Reading a minibinder's interface with EEF1A lysine methyltransferase 4

The binder covers a surface of EEF1A lysine methyltransferase 4 made largely of loops, with parts of helices and a strand alongside. This surface offers aromatic rings and prolines to pack against, and backbone groups for hydrogen bonding.

Target sequence: MASPRTPVSPPELPEKNFQYRQVQYWDQRYKDAADSGPYEWFGDFASFRALLEPELCPEDRILVLGCGNSALSYELFLGGFPNVTSVDYSPVVVAAMQVRYAHVPSLRWETMDVRALDFPSGSFDVVLEKGTLDAMLAGEPDPWNVSSEGVHTVDQVLSEVSRLLVPGGRFISMTSAGPHFRIRHYAQSRYDWSLRHTTYSSGFHFHFYIMHKGRALSVSQLALGAQILSSPSPPASPCFLQDSDNEDFLSAIQL

Starting binder, 63 residues: MTEEELQQLKDWGSYHFFIYRMKHGPKPNETRVFRVSTESGEPYIARVSFIDGELTIKIRKAR

The two are predicted to dock like this:
Amino acid sequence: MASPRTPVSPPELPEKNFQYRQVQYWDQRYKDAADSGPYEWFGDFASFRALLEPELCPEDRILVLGCGNSALSYELFLGGFPNVTSVDYSPVVVAAMQVRYAHVPSLRWETMDVRALDFPSGSFDVVLEKGTLDAMLAGEPDPWNVSSEGVHTVDQVLSEVSRLLVPGGRFISMTSAGPHFRIRHYAQSRYDWSLRHTTYSSGFHFHFYIMHKGRALSVSQLALGAQILSSPSPPASPCFLQDSDNEDFLSAIQL
Amino acid sequence: MTEEELQQLKDWGSYHFFIYRMKHGPKPNETRVFRVSTESGEPYIARVSFIDGELTIKIRKAR
Repeated sequence: MASPRTPVSPPELPEKNFQYRQVQYWDQRYKDAADSGPYEWFGDFASFRALLEPELCPEDRILVLGCGNSALSYELFLGGFPNVTSVDYSPVVVAAMQVRYAHVPSLRWETMDVRALDFPSGSFDVVLEKGTLDAMLAGEPDPWNVSSEGVHTVDQVLSEVSRLLVPGGRFISMTSAGPHFRIRHYAQSRYDWSLRHTTYSSGFHFHFYIMHKGRALSVSQLALGAQILSSPSPPASPCFLQDSDNEDFLSAIQL
Repeated sequence: MTEEELQQLKDWGSYHFFIYRMKHGPKPNETRVFRVSTESGEPYIARVSFIDGELTIKIRKAR
């Protein structure tokens, strides 16, 4: 019998296999962490509160993508932003969060695939994600060279986010992915949003992206976005291919 | 290398480190080494240490 690692029979479709493995993986992680309490990827609410709260109004309809067992939705409620709907792909974690926060009926929890969100267009004023796109791209070994599958997966999510946001609404993304890796995904004119970037610290240096629906991207951002459509060239030849001594060249450069 | 290039390399090191933690589960103290590159593809090594709540990233040229 042929080894499973040699023939990839007509795929059970990589998307289907990836989706099922990711669900099972995160279900198991949440079961394993059940007694440990919430886990916060890329910091807790206190870490980015000063960046986030100015973007919110108390009446905003807020959607949290890939909520996990994070306390973010509850911290938003405590902070005066009660209208929060939270979704996750893991039915295990959604059930756990429904029980944990049953005493806060304004918080809604639903099992959904963020690539195909079952809400009417224009249902939200703010969409938040923290680490969800990173988890979806975790199989990608090279952030300069995301596979067509990875690009498509992110595009499905961002298309749904754009569809769900009202004009003037905001998509806010918190991640470890720096702008050279992430802006090219966000900076697509079809999403109909502008893009801003800053950073925050929570023991680590993390990135905070704000997309404002109904505003324009800059020319330089669109140029970065255009790179997602083509494979980058192989890395340039090493700079020491010059016949001259590279040490002399480097000495002349003011570093 | 410019400050921008150094930041690119540290950002990649941080990215690899967090992906590693997502895949394998976070530990309170760990150090990992990753191959990273600038956008031009020039290779470097990132040593990423998370010790006692503090992240340190050291960059050196790959050999």

The binder meets the target mainly through its first helix. All structures and mutation effects described here are computed, not measured. Each design is compared with the parent, the best design up to that point.

1. What does Phe18Tyr/Pro26Ser do to the helix and the loop after it? Result: The design ranks about the same, and the parent stays. Tyr18 keeps target Phe42 and Phe206 but trades Ser176 and Phe204 for Trp41 as the binder shifts. Pro26 rests against target Tyr39 and Trp41, whereas serine hydrogen-bonds to Tyr39. Gains and losses may cancel.

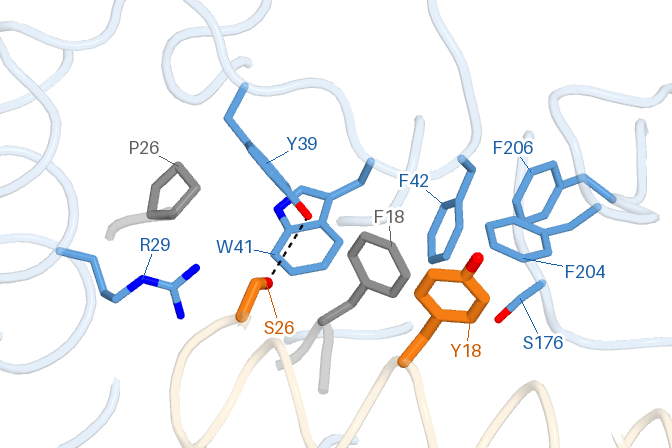
Phe18Tyr/Pro26Ser near target Tyr39, Trp41, Phe42 and Phe206, with old side chains gray, new ones orange and target residues blue. Each close-up shows one of several predicted models, with close polar atoms joined by dashes; the text follows the consensus of the predictions, so the two can differ.

2. How does Met22Glu/Ser37Phe fare? Result: It ranks worse. Met22 nestles among target Trp41, Phe42, Gly131, Asp134 and Ala135; glutamate gives these up and forms a salt bridge with Arg29. Phe37 preserves the backbone hydrogen bond to target Trp144, but in the shifted binder Phe18 leaves target Ser176, Phe204 and Phe206. A charge pair seems poor compensation for the lost packing.

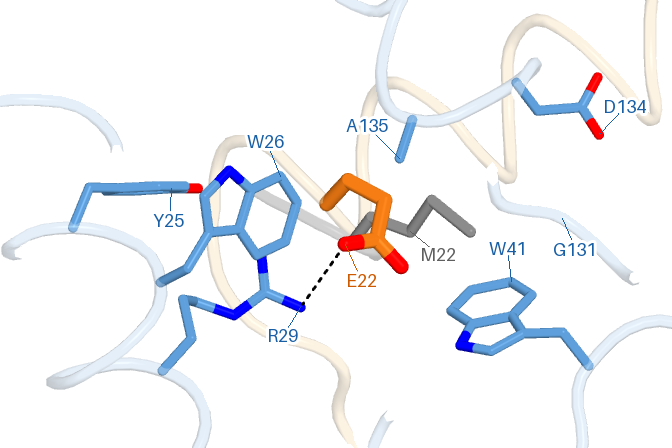
Met22Glu among target Tyr25, Arg29, Trp41 and Asp134.

3. Does Ser40Asn/Phe50Ile, in a loop and the second strand, matter? Result: The ranking holds level, and neither mutation is kept. Neither position steadily touches the target before or after, which probably explains the tolerance.

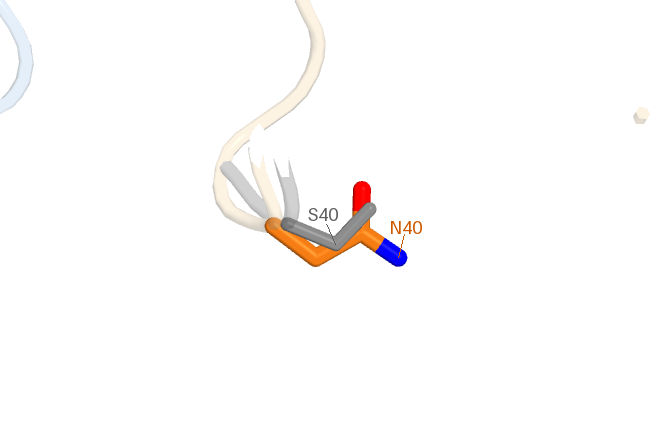
Ser40Asn, with the old binder laid onto the new pose and no target residue near enough to draw.

4. What follows from Met22Tyr/Ser37Met? Result: The rank is about unchanged, so the parent remains. Tyr22 still lies against target Trp41 and Ala135 and hydrogen-bonds to Gln22 and Trp26, while position 37 lets go of target Trp144. Binder Phe18 loses the same partners as in design 2, so the packing retained at position 22 may be what separates the two outcomes.

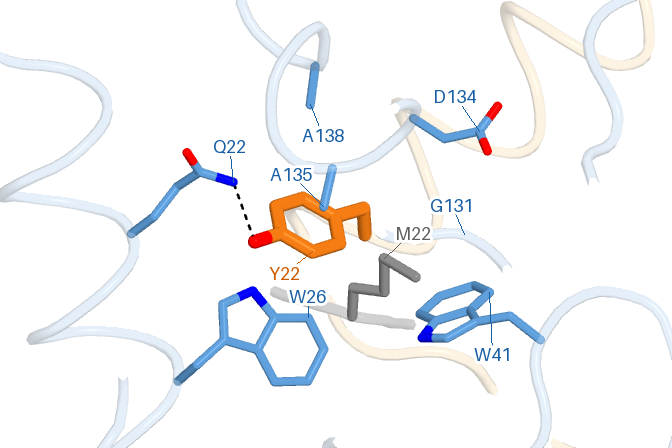
Met22Tyr beside target Gln22, Trp26, Trp41 and Ala135.

5. Where does Trp12Asp/His24Lys/Ser37Trp land? Result: It ranks far worse, and the binder cannot be placed reliably. In the parent, Trp12 spreads across target Asp142, Pro143, Trp144 and Phe181, His24 grazes target Tyr25, and Ser37 bonds through its backbone to target Trp144. A small acid at position 12 would forfeit packing and might repel Asp142, though the other mutations could contribute.

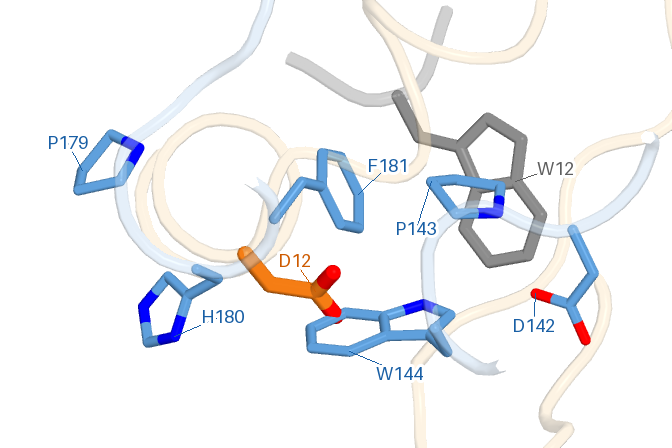
Trp12Asp laid onto the parent's pose, near target Asp142, Pro143, Trp144 and Phe181.

6. What about Glu4Ser/Phe18Tyr/Glu54Asp? Result: It roughly ties with the parent and is set aside. Ser4 lacks glutamate's hydrogen bond to target His180, Tyr18 loses target Phe204 but holds Phe42, Ser176 and Phe206, and position 54 still only brushes target Gly203. The Glu4 bond appears dispensable.

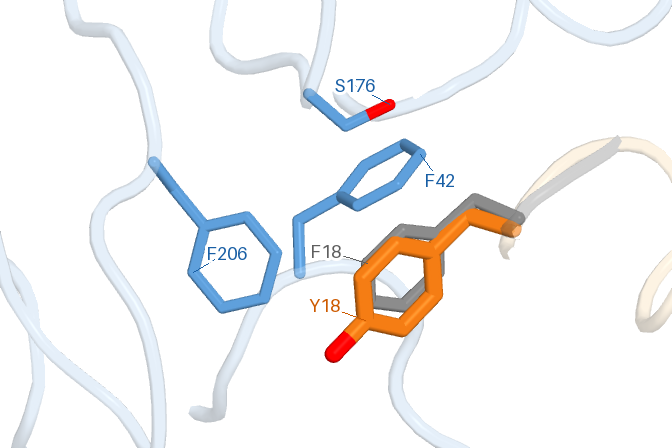
Phe18Tyr by target Phe42, Ser176 and Phe206, with the old binder laid onto the new pose.

7. Does Phe18Tyr/Arg21Met move the ranking? Result: Hardly at all, and the parent stands. Tyr18 behaves as in design 6, and Met21 leans on target Trp41 as arginine does. That contact may need a long side chain more than a charge.

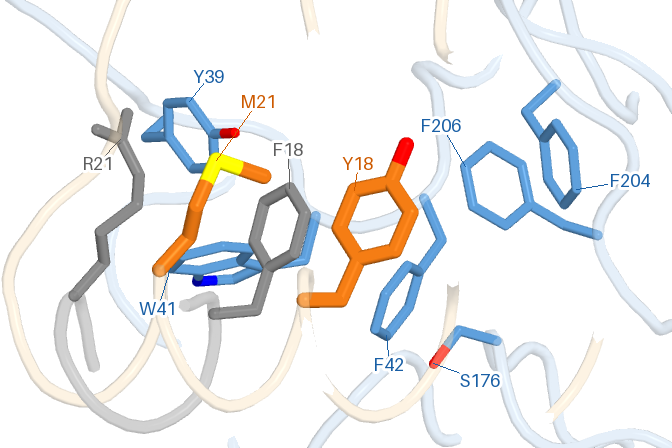
Phe18Tyr/Arg21Met near target Trp41, Phe42, Phe204 and Phe206.

8. What happens with Glu4Asn/Asp11Leu, early in the helix? Result: This design ranks far worse, with no dependable placement. The parent's Glu4 bonds to target His180, and its Asp11 sits against target Gly178. Since design 6 tolerates losing Glu4, suspicion falls on leucine, which is branched and cannot offer aspartate's polar interactions.

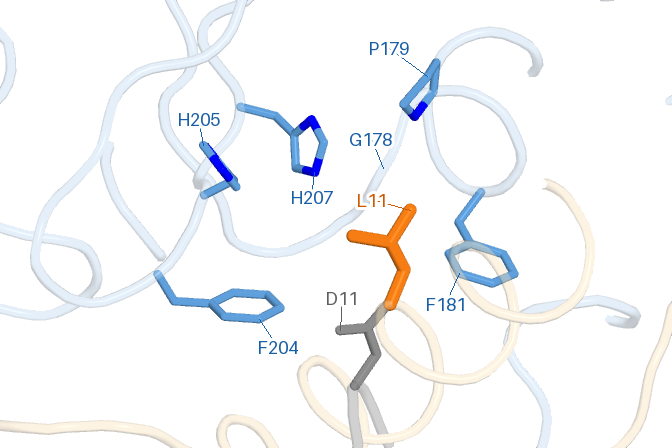
Asp11Leu near target Gly178, Phe181 and His207.

9. How does Ser14Gln/Leu55Pro compare? Result: It ranks better and becomes the parent. Ser14 scarcely reaches target Ser176, but the longer glutamine lies along Phe204 and hydrogen-bonds to the backbone of His205. In the third strand, Pro55 keeps target Phe204 and adds Gly203, and binder Val48 now meets Phe204 too. Enclosing that ring plausibly helps, though neither mutation is tested alone.

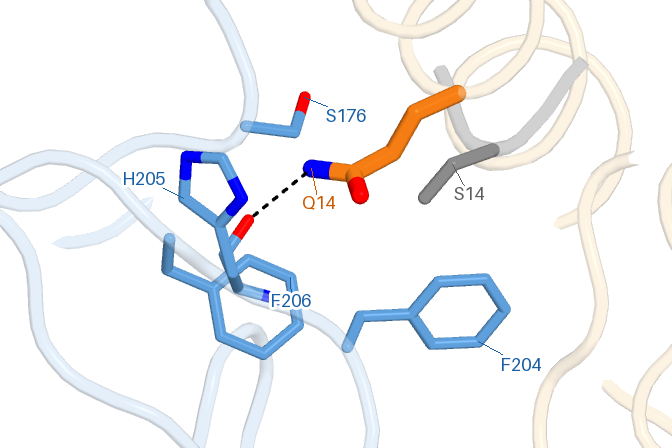
Ser14Gln beside target Ser176, Phe204, His205 and Phe206.

10. What comes of Met22Thr/His24Phe/Ile45Trp? Result: The combination ranks far worse. Threonine only skims target Trp41 and Ala135, losing methionine's packing and its backbone hydrogen bond to Tyr25. Phe24 finds no steady partner, while Trp45 reaches target Ile253. A short, branched residue at position 22 probably underfills the site and suits the helix poorly.

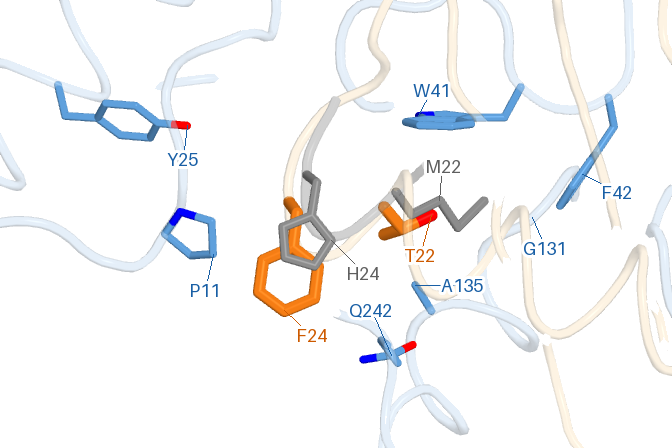
Met22Thr/His24Phe near target Tyr25, Trp41, Phe42 and Ala135.

11. And His16Leu/Ser37Thr/Glu39Lys? Result: The design ranks better, and all three mutations pass into the new parent. The binder shifts, position 16 moves from target Phe240 to Pro141, and binder Trp12 and Tyr15 also engage that proline. Thr37 drops the backbone bond to target Trp144; Lys39 still touches Trp144 but lacks glutamate's salt bridge to target Arg184. The fit around Pro141 may outweigh these losses.

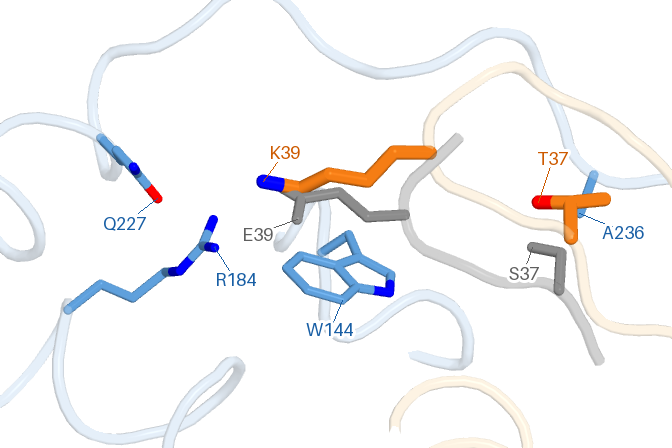
Ser37Thr/Glu39Lys near target Trp144 and Arg184.

12. What is the effect of Phe17Ile/Pro26Ala/Val48Lys? Result: It ranks far worse, leaving the binder's position uncertain. In the parent, Phe17 and Val48 both touch target Phe204, and Pro26 covers target Tyr39 and Trp41. Smaller side chains and a charge at these aromatic patches could each be harmful, and their effects cannot be separated.

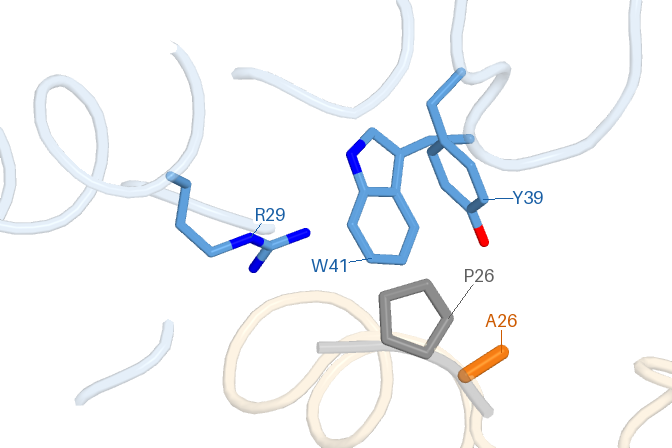
Pro26Ala laid onto the parent's pose, near target Arg29, Tyr39 and Trp41.

13. How does the helix take Trp12Val/Arg21Ile/Met22His? Result: The ranking is far worse. Val12 retains target Trp144 and Phe181 but loses Pro141 through Pro143, and binder Tyr15 and Leu16 slip off Pro141. Ile21 keeps target Trp41, while His22 leaves Trp41 and Phe42 for Trp26 and Ala138. Disturbing both sites together is the likely cost.

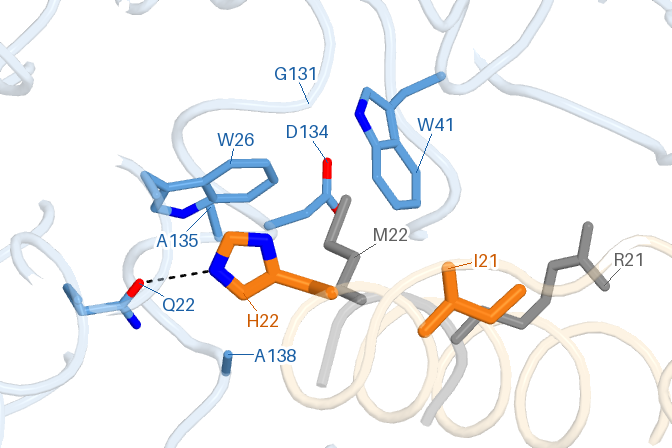
Arg21Ile/Met22His among target Trp26, Trp41, Ala135 and Ala138.

14. Where does Gln8Phe/Tyr15Lys stand? Result: It ranks far worse than the parent. Phe8 keeps glutamine's partners, target Trp144 and His180. Lys15, however, abandons target Glu140, Pro141 and Pro143 for Phe181, and binder Trp12 loses much of its hold on the same loop. This suggests that tyrosine's ring and hydrogen bond help seat the helix.

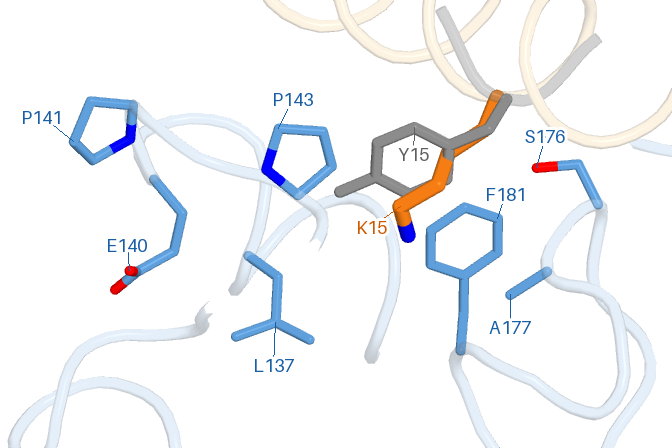
Tyr15Lys near target Glu140, Pro141, Pro143 and Phe181.

15. What does Trp12Tyr/Arg47Glu/Pro55Leu bring? Result: It ranks about even, and the parent is retained. Unlike valine, Tyr12 preserves the hydrogen bond to target Pro141's backbone and the contact with Pro143, so another aromatic donor apparently serves. Position 47 has no steady partner either way, and Leu55 keeps target Phe204 while losing Gly203.

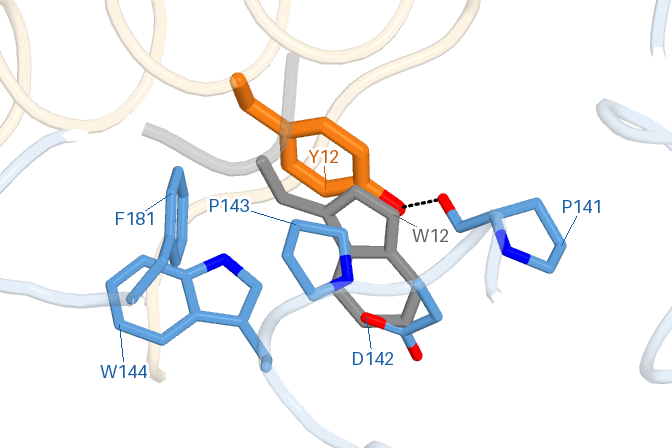
Trp12Tyr against target Pro141, Pro143, Trp144 and Phe181.

16. How does Gln14Ala/Lys39Glu/Pro55Leu turn out? Result: This one ranks worse. Ala14 touches target Phe204 but loses the hydrogen bonds to Ser176 and His205, and Glu39 leaves target Trp144. Leu55 gains a backbone bond to target Gly203, yet binder Phe17 and Val48 come away from Phe204. Because design 15 tolerates Pro55Leu, the other two mutations are likelier causes.

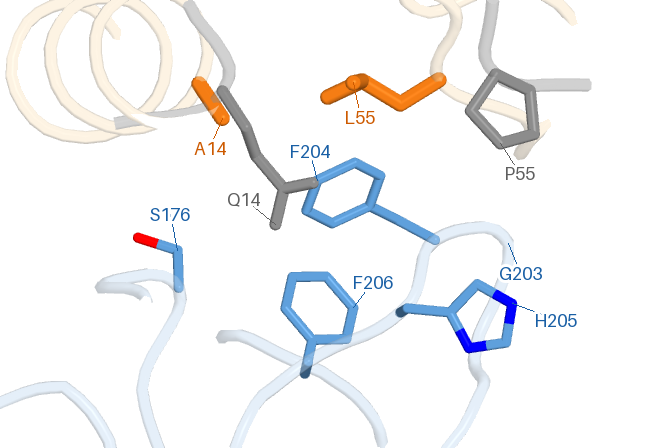
Gln14Ala/Pro55Leu near target Ser176, Gly203, Phe204 and His205.

17. What should we expect from Asp11His/Phe17Trp/Ser49Met? Result: It ranks far worse. Asp11 hydrogen-bonds to target His180 and presses against Phe181, whereas histidine makes only glancing contact. Trp17 stays on target Phe204, and Met49 loses serine's faint touch there. Together with design 8, this points toward a need for aspartate at position 11, without isolating it.

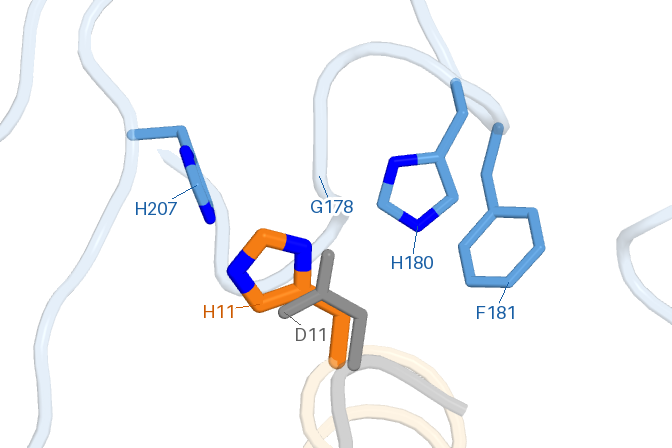
Asp11His among target Gly178, His180, Phe181 and His207.

The best overall is design 11, carrying Ser14Gln/His16Leu/Ser37Thr/Glu39Lys/Leu55Pro. It ranks far better than the start, and its interface is predicted with confidence.

Final sequence: MTEEELQQLKDWGQYLFFIYRMKHGPKPNETRVFRVTTKSGEPYIARVSFIDGEPTIKIRKAR

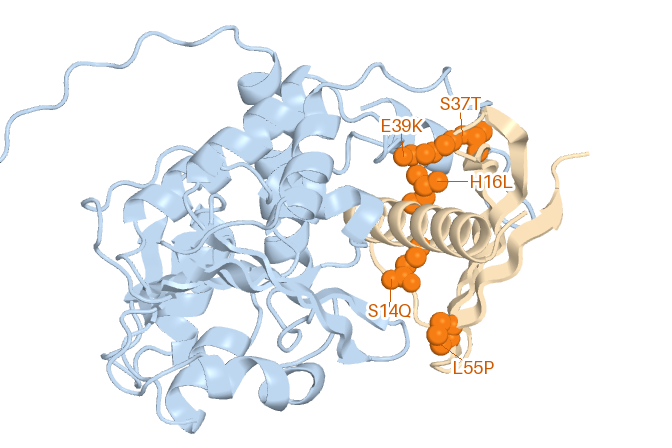
The final complex, with the target pale blue, the binder pale orange and side chains that differ from the start as orange spheres.

What, then, does this target want? The predictions favor a helix with aromatic hydrogen-bond donors at positions 12 and 15, and leucine at 16, against the target loop from Glu140 to Trp144. They favor aspartate at binder position 11 beside target His180, and glutamine at 14 reaching target Ser176 and His205. Around target Phe204 they favor nonpolar side chains at binder positions 17, 48 and 55. Near target Trp41 and Phe42, they accept phenylalanine or tyrosine at binder position 18 and methionine or tyrosine at 22.

Since the mutations come in groups, the cautions are inferences too: the predictions disfavor small residues at binder position 12, leucine or histidine at 11, lysine at 15 or 48, and glutamate, threonine or histidine at 22.